Q: The target is a DUF5082 domain-containing protein from Clonostachys, possibly just one domain of it: MASITQLQYTEQRLAEEIQTTENTMAESVRRRKKLNEDFWPRYAQMGRHTDAAQQAKQQFQDDLHRMIEVEVLMKKRKTKLDAELANVRIQLDFLQ

The starting nanobody, numbered sequentially along its chain, is: EVQLVESGGGLVQAGGSLRLSCVASGIIQDFDFNAWYRQPPGNERDWVATILDDDPDYADSVKGRFTVSRDNAKNTLYLQMNSLEPEDTATYYCWDYAEDIWGQGTLVTVSS

Here is the predicted structure of the unmutated complex.
Amino acid sequence: MASITQLQYTEQRLAEEIQTTENTMAESVRRRKKLNEDFWPRYAQMGRHTDAAQQAKQQFQDDLHRMIEVEVLMKKRKTKLDAELANVRIQLDFLQ
Amino acid sequence: EVQLVESGGGLVQAGGSLRLSCVASGIIQDFDFNAWYRQPPGNERDWVATILDDDPDYADSVKGRFTVSRDNAKNTLYLQMNSLEPEDTATYYCWDYAEDIWGQGTLVTVSS
């Protein structure tokens, strides 16, 4: 049985959490794009079938995968927060 | 159960084009974080392209020649491959990150 004041506070908190989630995802996207841009010129300078080149390629694929994991998690979190915010706004509309 | 099925592979001459498809069977929750990988004969699987929502990214070796796209109404991921080279010869796999599943692959052979 939340008051209008409690619902307004929750609305603002959820909006802030959404923004933080979006910023985290955007930073991961930027880092992933930079990883890709930096890797390929470096890899081109290596002997393709050397152990060093294969290790570098494996590390690149591992790092790429890890960044995608962050982006997927942030998208799932944002979907949940959007639903919670919409629900709070429906309740505020009903009480006002 | 969700499964991915690749198709569209085949034999093509250098300079040619192919379009690969990857169809999700069953109910897929979020077909929006996807990738194409390829495994050349006798080599390890290599990243080719990623599409996250509407944001594609490509390995340097395919940039400008390959285009990844998606049609969510058909639960289908595409890879348009132009200006094919013998080095593109590989089995191509699609990947869905949300379900963490791979297709069985489709073979592309580019003859010189």
């Amino acid at each position: 049985m939340a008051s209008i004041t409690q619902l307004q506070y929750t609305e603002q908190r959820l909006a802030e959490e959404i923004q933080t989630t979006e910023n985290t995802m955007a930073e991961s996207v930027r880092r992933r794009k930079k990883l890709n841009e930096d890797f390929w010129p470096r890899y081109a300078q290596m002997g393709r079938h050397t152990d060093a080149a294969q290790q570098a390629k494996q590390q690149f694929q591992d790092d790429l995968h890890r960044m995608i994991e962050v982006e997927v998690l942030m998208k799932k979190r944002k979907t949940k927060l959007d639903a919670e915010l919409a629900n709070v706004r429906i309740q505020l509309d009903f009480l006002q | 159960e969700v499964q991915l099925v690749e198709s569209g592979g085949g034999l093509v001459q250098a300079g040619g084009s192919l379009r690969l498809s990857c169809v999700a069977s069953g109910i897929i929750q979020d077909f929006d974080f996807n990738a194409w990988y390829r495994q050349p004969p006798g080599n390890e699987r290599d990243w080719v392209a990623t599409i996250l929502d509407d944001d594609p990214d490509y390995a340097d070796s395919v940039k400008g020649r390959f285009t990844v796209s998606r049609d969510n109404a058909k639960n289908t991921l595409y890879l348009q491959m132009n200006s094919l080279e013998p080095e593109d010869t590989a089995t191509y796999y699609c990947w869905d990150y949300a379900e963490d599943i791979w297709g069985q692959g489709t073979l592309v052979t580019v003859s010189s």

All structures and changes in binding discussed here are predictions, not measurements.

Q: What does Phe33→Leu + Leu52→Phe do to the nanobody?

A: This mutant is predicted to bind worse. The changes move an aromatic ring from CDR1 to CDR2, but neither design can be placed reliably on the target, so contacts offer no explanation. The starting design remains the current lead.

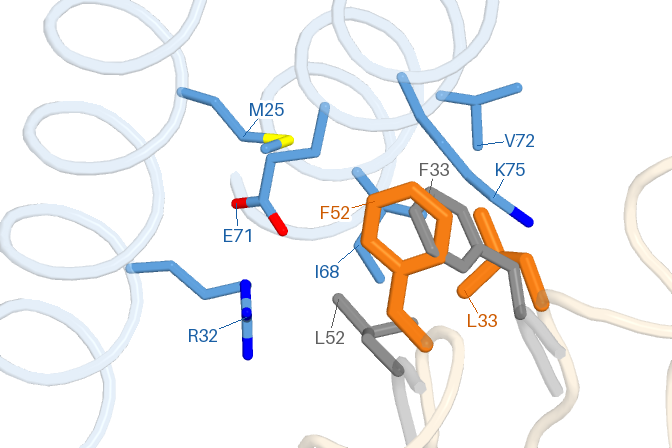
Phe33→Leu + Leu52→Phe near target Arg32, Ile68, Glu71 and Lys75, with old side chains in gray, new ones in orange and target residues in blue. Throughout, dashed lines are the polar contacts of just the one model drawn; some don't hold up in repeat predictions, and the text doesn't count them.

Q: What about Asp57→Gln in CDR2?

A: Weaker binding is predicted, and the change is dropped. It replaces a short acid with a longer, neutral amide, but the pose stays too uncertain to say what is lost.

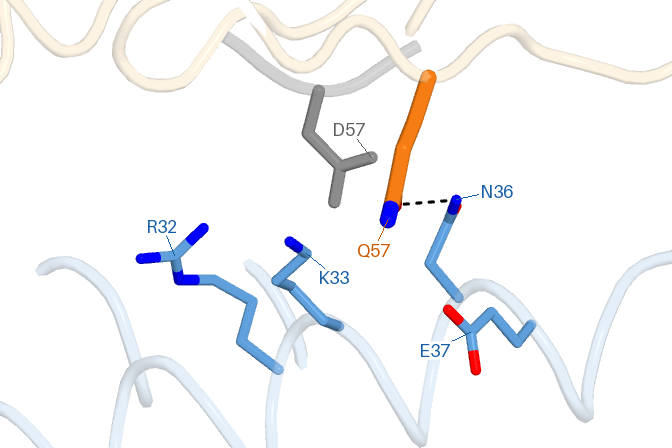
Asp57→Gln beside target Arg32, Lys33 and Asn36.

Q: And Asp32→Glu + Asp57→Ser?

A: The pair is predicted to be damaging and is not kept. It lengthens an acid in CDR1 and removes one from CDR2, again with no dependable pose to interpret.

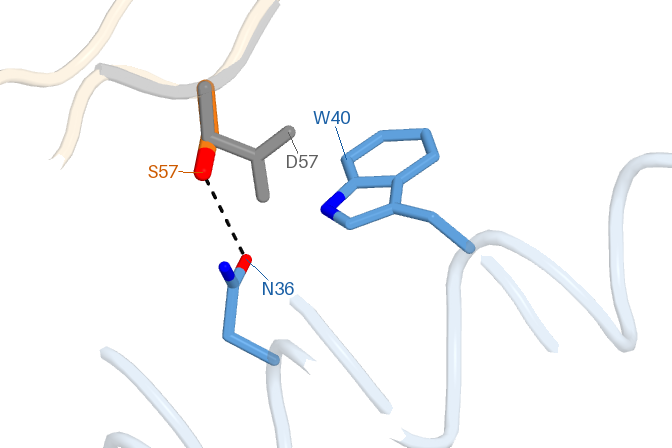
Asp57→Ser near target Asn36 and Trp40, with the old binder laid onto the new pose.

Q: How does Gln29→Asp + Ala59→Gln fare?

A: It is predicted to bind far more tightly, and a credible pose emerges. Gln59 in CDR2 rests against target Trp40, while Asp29 in CDR1 makes no consistent contact. Glutamine reaches farther than alanine and can lay its flat amide against an aromatic ring, which may help settle the binder, though neither change is tested alone. This mutant becomes the current lead, and both changes carry forward.

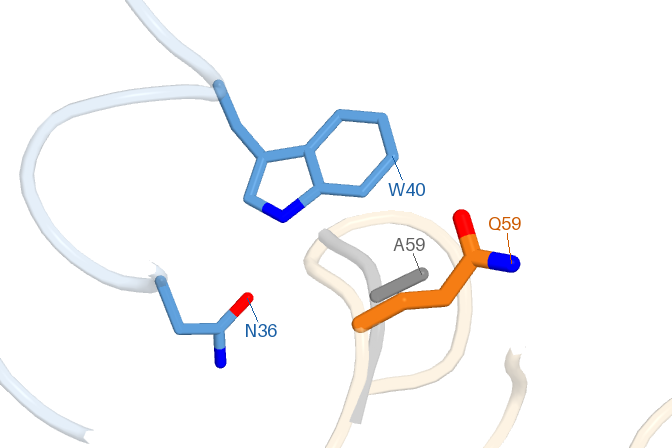
Ala59→Gln beside target Asn36 and Trp40.

Q: What happens with Asp32→Arg + Phe33→Ile in CDR1?

A: The pair is predicted to be tolerated, with binding about the same. Binder Asp32 forms a salt bridge with target Lys75, and Phe33 lies against target Ile68, Glu71, Val72 and Lys75. Neither replacement holds a steady contact, and binder Tyr97 also leaves Ile68.

New contacts may compensate: binder Phe31 meets Lys75, Thr50 meets Ile68 and Leu52 meets Glu71. The current lead stays.

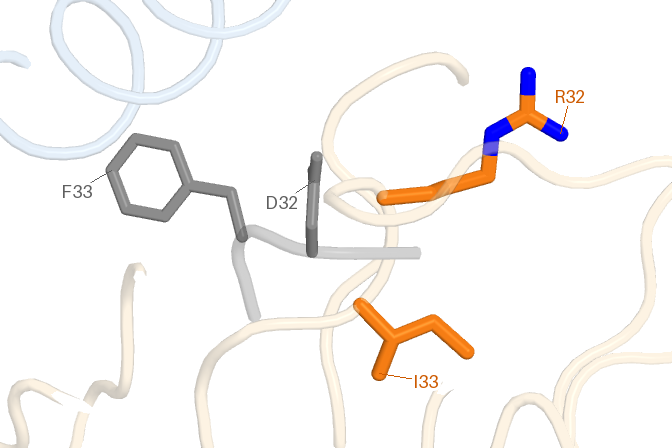
Asp32→Arg + Phe33→Ile, with the old binder laid onto the new pose and no target residue close enough to be drawn.

Q: What about Asp55→Tyr + Tyr97→Arg?

A: This mutant is predicted to bind much worse. In the current lead, Asp55 in CDR2 pairs with target Lys33, and Tyr97 in CDR3 covers target Ile68. The mutant has no reliable pose. Losing the charge pair or putting a charge beside a hydrophobic side chain could each be responsible.

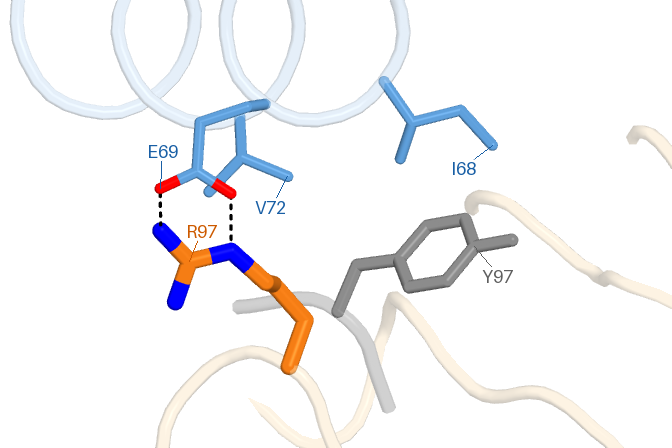
Tyr97→Arg near target Ile68, Glu69 and Val72.

Q: And Thr50→Ser + Tyr58→Lys, both in CDR2?

A: Far weaker binding is predicted. Thr50 only grazes target Arg32 and Ile68, while Tyr58 makes a backbone hydrogen bond to target Asn36. After the changes, the binder's placement becomes uncertain. Lysine has the same backbone groups, so any harm at position 58 may come through loop shape or added positive charge.

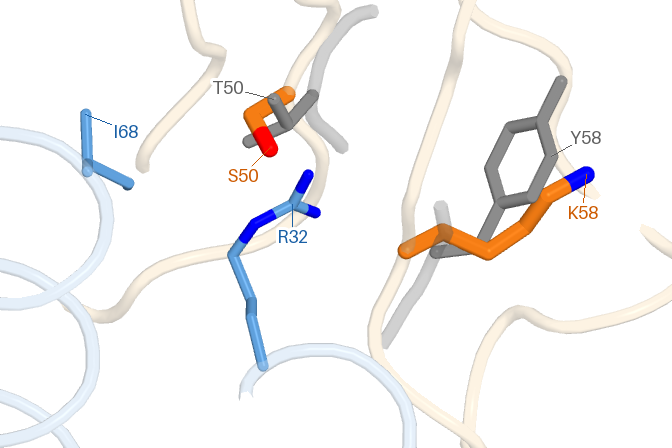
Thr50→Ser + Tyr58→Lys, shown with target Arg32 and Ile68.

Q: What does Asp57→Asn do by itself?

A: It is predicted to be severely damaging. Binder Asp57 makes a salt bridge with target Arg32 and a hydrogen bond to target Asn36, whereas Asn57 leaves the pose unresolved. Asparagine is nearly the same size and can still hydrogen bond, so the negative charge probably matters. That also fits the earlier results with glutamine and serine here.

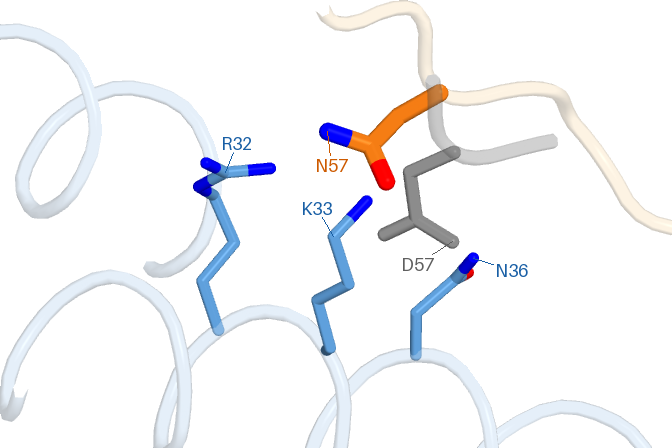
Asp57→Asn beside target Arg32, Lys33 and Asn36.

Q: How about Asp32→Lys + Tyr97→Glu?

A: This mutant is predicted to bind more weakly. Lys32 gives up the salt bridge to target Lys75 and finds no steady partner. Glu97 trades the tyrosine's contact with target Ile68 for contacts with Val72 and Glu69, bringing like charges together. Binder Asp53 gains contact with Lys75, while Phe33 loses Glu71. Repulsion from Glu69 is a plausible cost, but the changes cannot be separated.

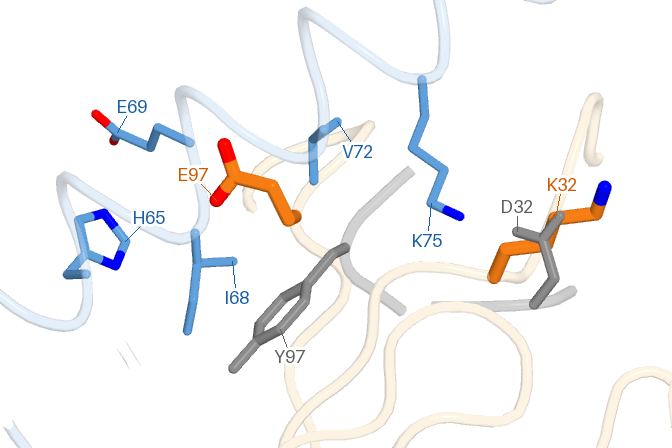
Asp32→Lys + Tyr97→Glu near target Ile68, Glu69, Val72 and Lys75.

Q: What comes of Leu52→Arg + Tyr58→Val?

A: Binding is predicted to be much worse. Binder Leu52 leans on target Lys75, Tyr58 bonds through its backbone to target Asn36, and the mutant cannot be positioned with confidence. Arginine may be repelled by the lysine, and branched valine may alter the loop.

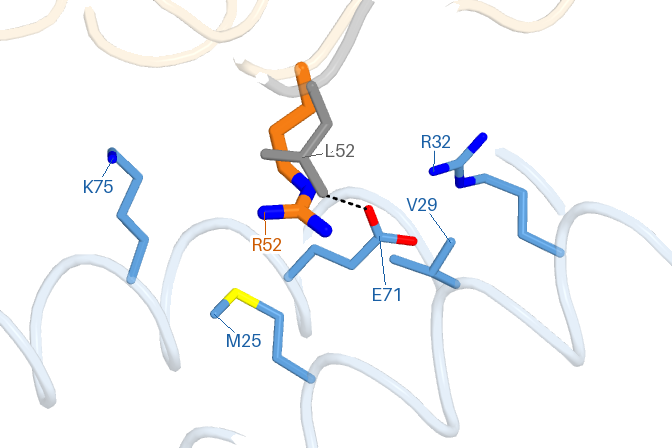
Leu52→Arg among target Val29, Arg32, Glu71 and Lys75.

Q: And Asp32→Glu alone?

A: It is predicted to bind far more weakly. Glu32 still touches target Lys75 but no longer forms the aspartate's salt bridge, perhaps because the extra carbon misplaces the acid. The lost bridge does not explain the size of the drop, since the mutant with Arg32 and Ile33 also lacks it and is predicted to be tolerated.

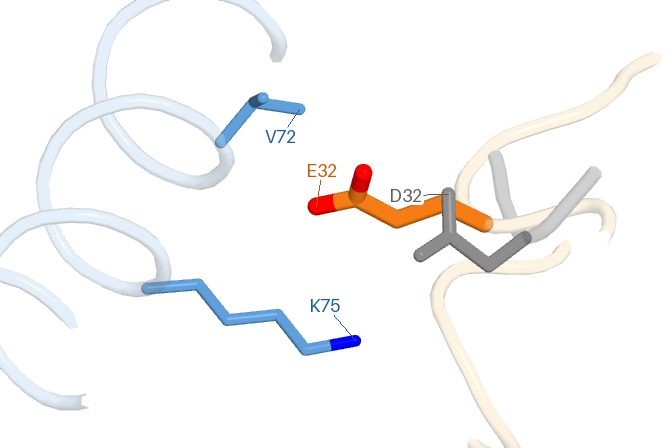
Asp32→Glu near target Val72 and Lys75, with the old binder laid onto the new pose.

Q: What about Thr50→Asp + Ala98→Met?

A: The pair is predicted to be very damaging. Thr50 brushes target Arg32 and Ile68, and Ala98 in CDR3 just reaches target Lys76. No trustworthy pose remains after the changes. Such light contacts explain little, though an acid beside Ile68 or extra bulk at position 98 might fit poorly.

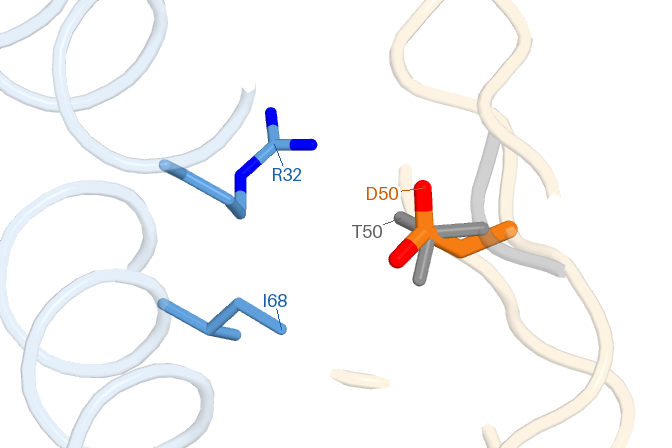
Thr50→Asp near target Arg32 and Ile68, with the mutant laid onto the earlier design's pose.

Q: How does Leu52→Pro + Tyr58→Ile do?

A: Much weaker binding is predicted. Leu52's contact with target Lys75 and Tyr58's backbone bond to target Asn36 give way to an uncertain pose. Proline restricts the backbone and could distort CDR2. Every replacement of Tyr58 so far comes with a large predicted loss, but always alongside another change.

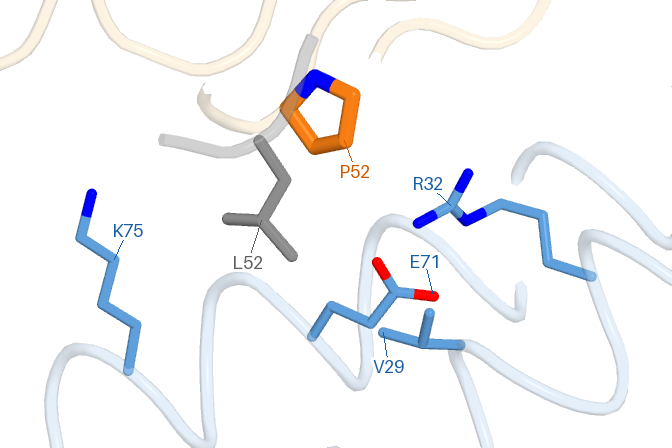
Leu52→Pro near target Arg32, Glu71 and Lys75.

Q: And Asp55→Glu + Gln59→Trp?

A: This mutant is predicted to bind far worse. Binder Asp55 pairs with target Lys33 and Gln59 sits against target Trp40, but the mutant has no well-defined placement. The charge is preserved, so the longer acid, the bulky ring or both may be hard to accommodate.

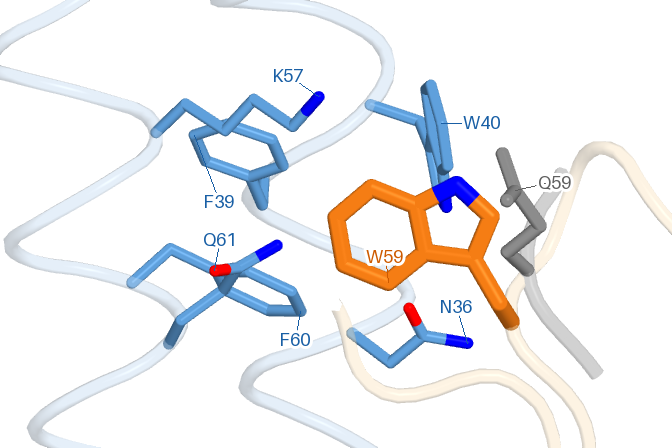
Gln59→Trp near target Asn36, Phe39, Trp40 and Phe60.

Q: What does Ala98→Gly do?

A: It is predicted to be advantageous. Ala98 makes only glancing contact with target Lys76, and Gly98 lightly touches both Val72 and Lys76, too small a difference to explain the gain. Removing the methyl group may let CDR3 settle more comfortably against the helix. This mutant becomes the current lead, with Gly98 joining Asp29 and Gln59.

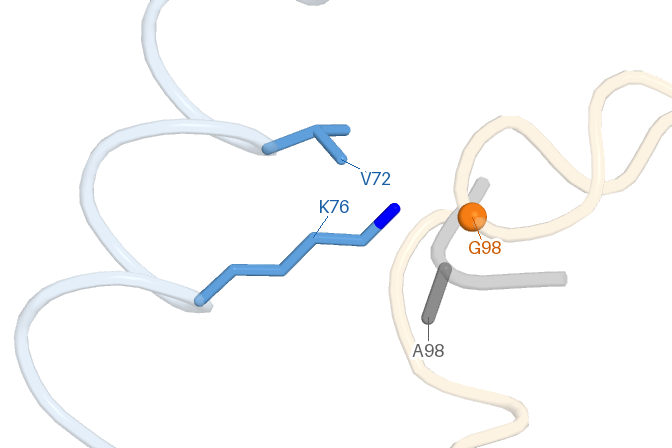
Ala98→Gly beside target Val72 and Lys76.

Q: What about Asp55→Arg + Asp57→Gly?

A: The pair is predicted to be highly damaging. In the current lead, Asp55 bridges to target Lys33 and Asp57 hydrogen bonds to target Asn36. The mutant loses any convincing pose. Removing both acids and adding an arginine probably suits this positively charged stretch of the target poorly.

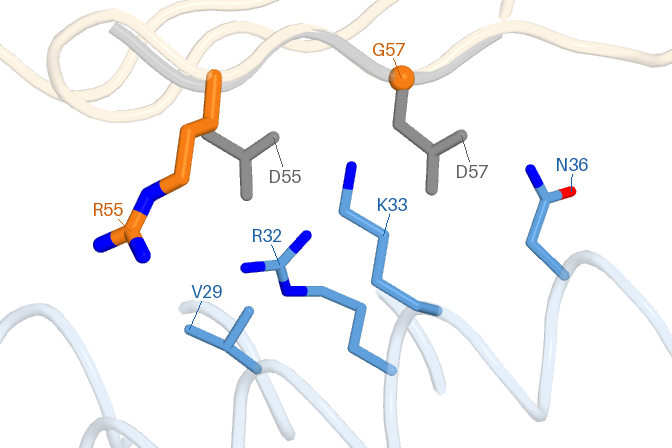
Asp55→Arg + Asp57→Gly near target Arg32, Lys33 and Asn36, with the mutant laid onto the earlier design's pose.

Q: And Asp55→Ser?

A: It is predicted to bind much more weakly. The salt bridge to target Lys33 becomes a hydrogen bond from Ser55, and binder Pro56 loses its backbone hydrogen bond to the same lysine. A neutral polar group seems a poor substitute. Together with the paired changes at position 55, this suggests that both aspartate's charge and its short reach may matter.

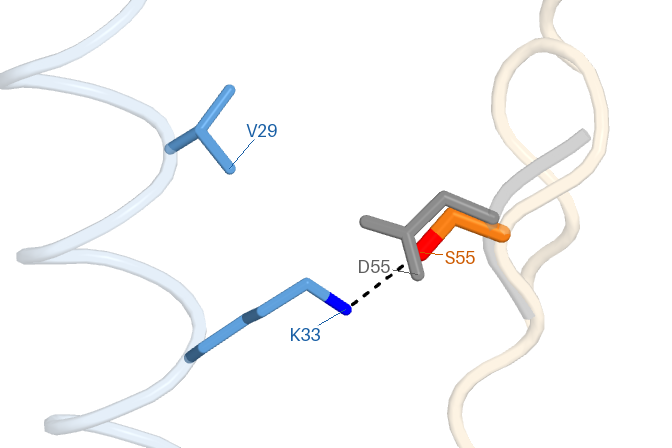
Asp55→Ser beside target Val29 and Lys33.

Q: Which design is best overall?

A: The one carrying Gln29→Asp + Ala59→Gln + Ala98→Gly. It is predicted to bind far better than the starting nanobody, although confidence in its interface is only moderate.

Its sequence is: EVQLVESGGGLVQAGGSLRLSCVASGIIDDFDFNAWYRQPPGNERDWVATILDDDPDYQDSVKGRFTVSRDNAKNTLYLQMNSLEPEDTATYYCWDYGEDIWGQGTLVTVSS

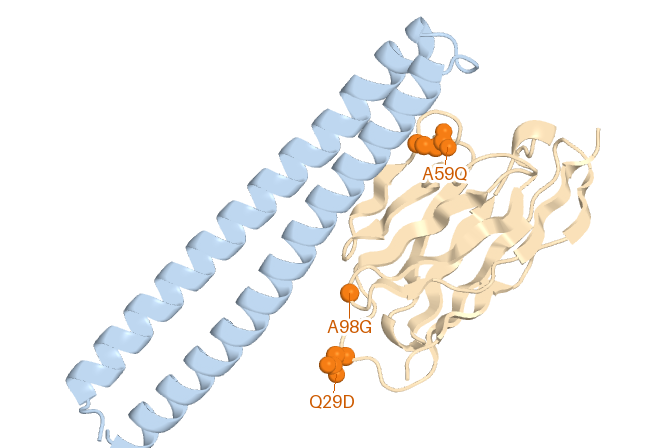
The whole final complex, with the target in pale blue, the binder in pale orange and side chains that differ from the start as orange spheres.

Q: What does this target want from a binder?

A: The predictions favor short acids facing the basic residues on its helices. The clearest cases are in CDR2, with Asp55 at target Lys33 and Asp57 at target Asn36, near Arg32. Binder Asp32 and Asp53 pair with target Lys75. Backbone hydrogen bonds from binder Pro56 to Lys33 and Tyr58 to Asn36 also hold CDR2 in place.

Aromatic and hydrophobic side chains cover the neighboring surface. Binder Phe33 lies against target Glu71, Val72 and Lys75, Leu52 and Tyr97 against Ile68, and Trp95 and Tyr97 against His65. The predictions also favor glycine at position 98 and, less certainly, glutamine at 59, which joins binder Asp60 against target Trp40.

The framework contributes too, though no mutant probes it. Binder Trp47 contacts target Asn36, Phe60, Gln61 and Leu64, Arg45 and Trp47 make backbone hydrogen bonds to Gln61, and Asp46 pairs with target Lys57.

The predictions argue most clearly against neutralizing Asp55 or Asp57, or lengthening Asp32 to glutamate. On the weaker evidence of paired changes, they also disfavor a charge at position 97, extra bulk at 59 or 98, and replacing Thr50, Leu52 or Tyr58.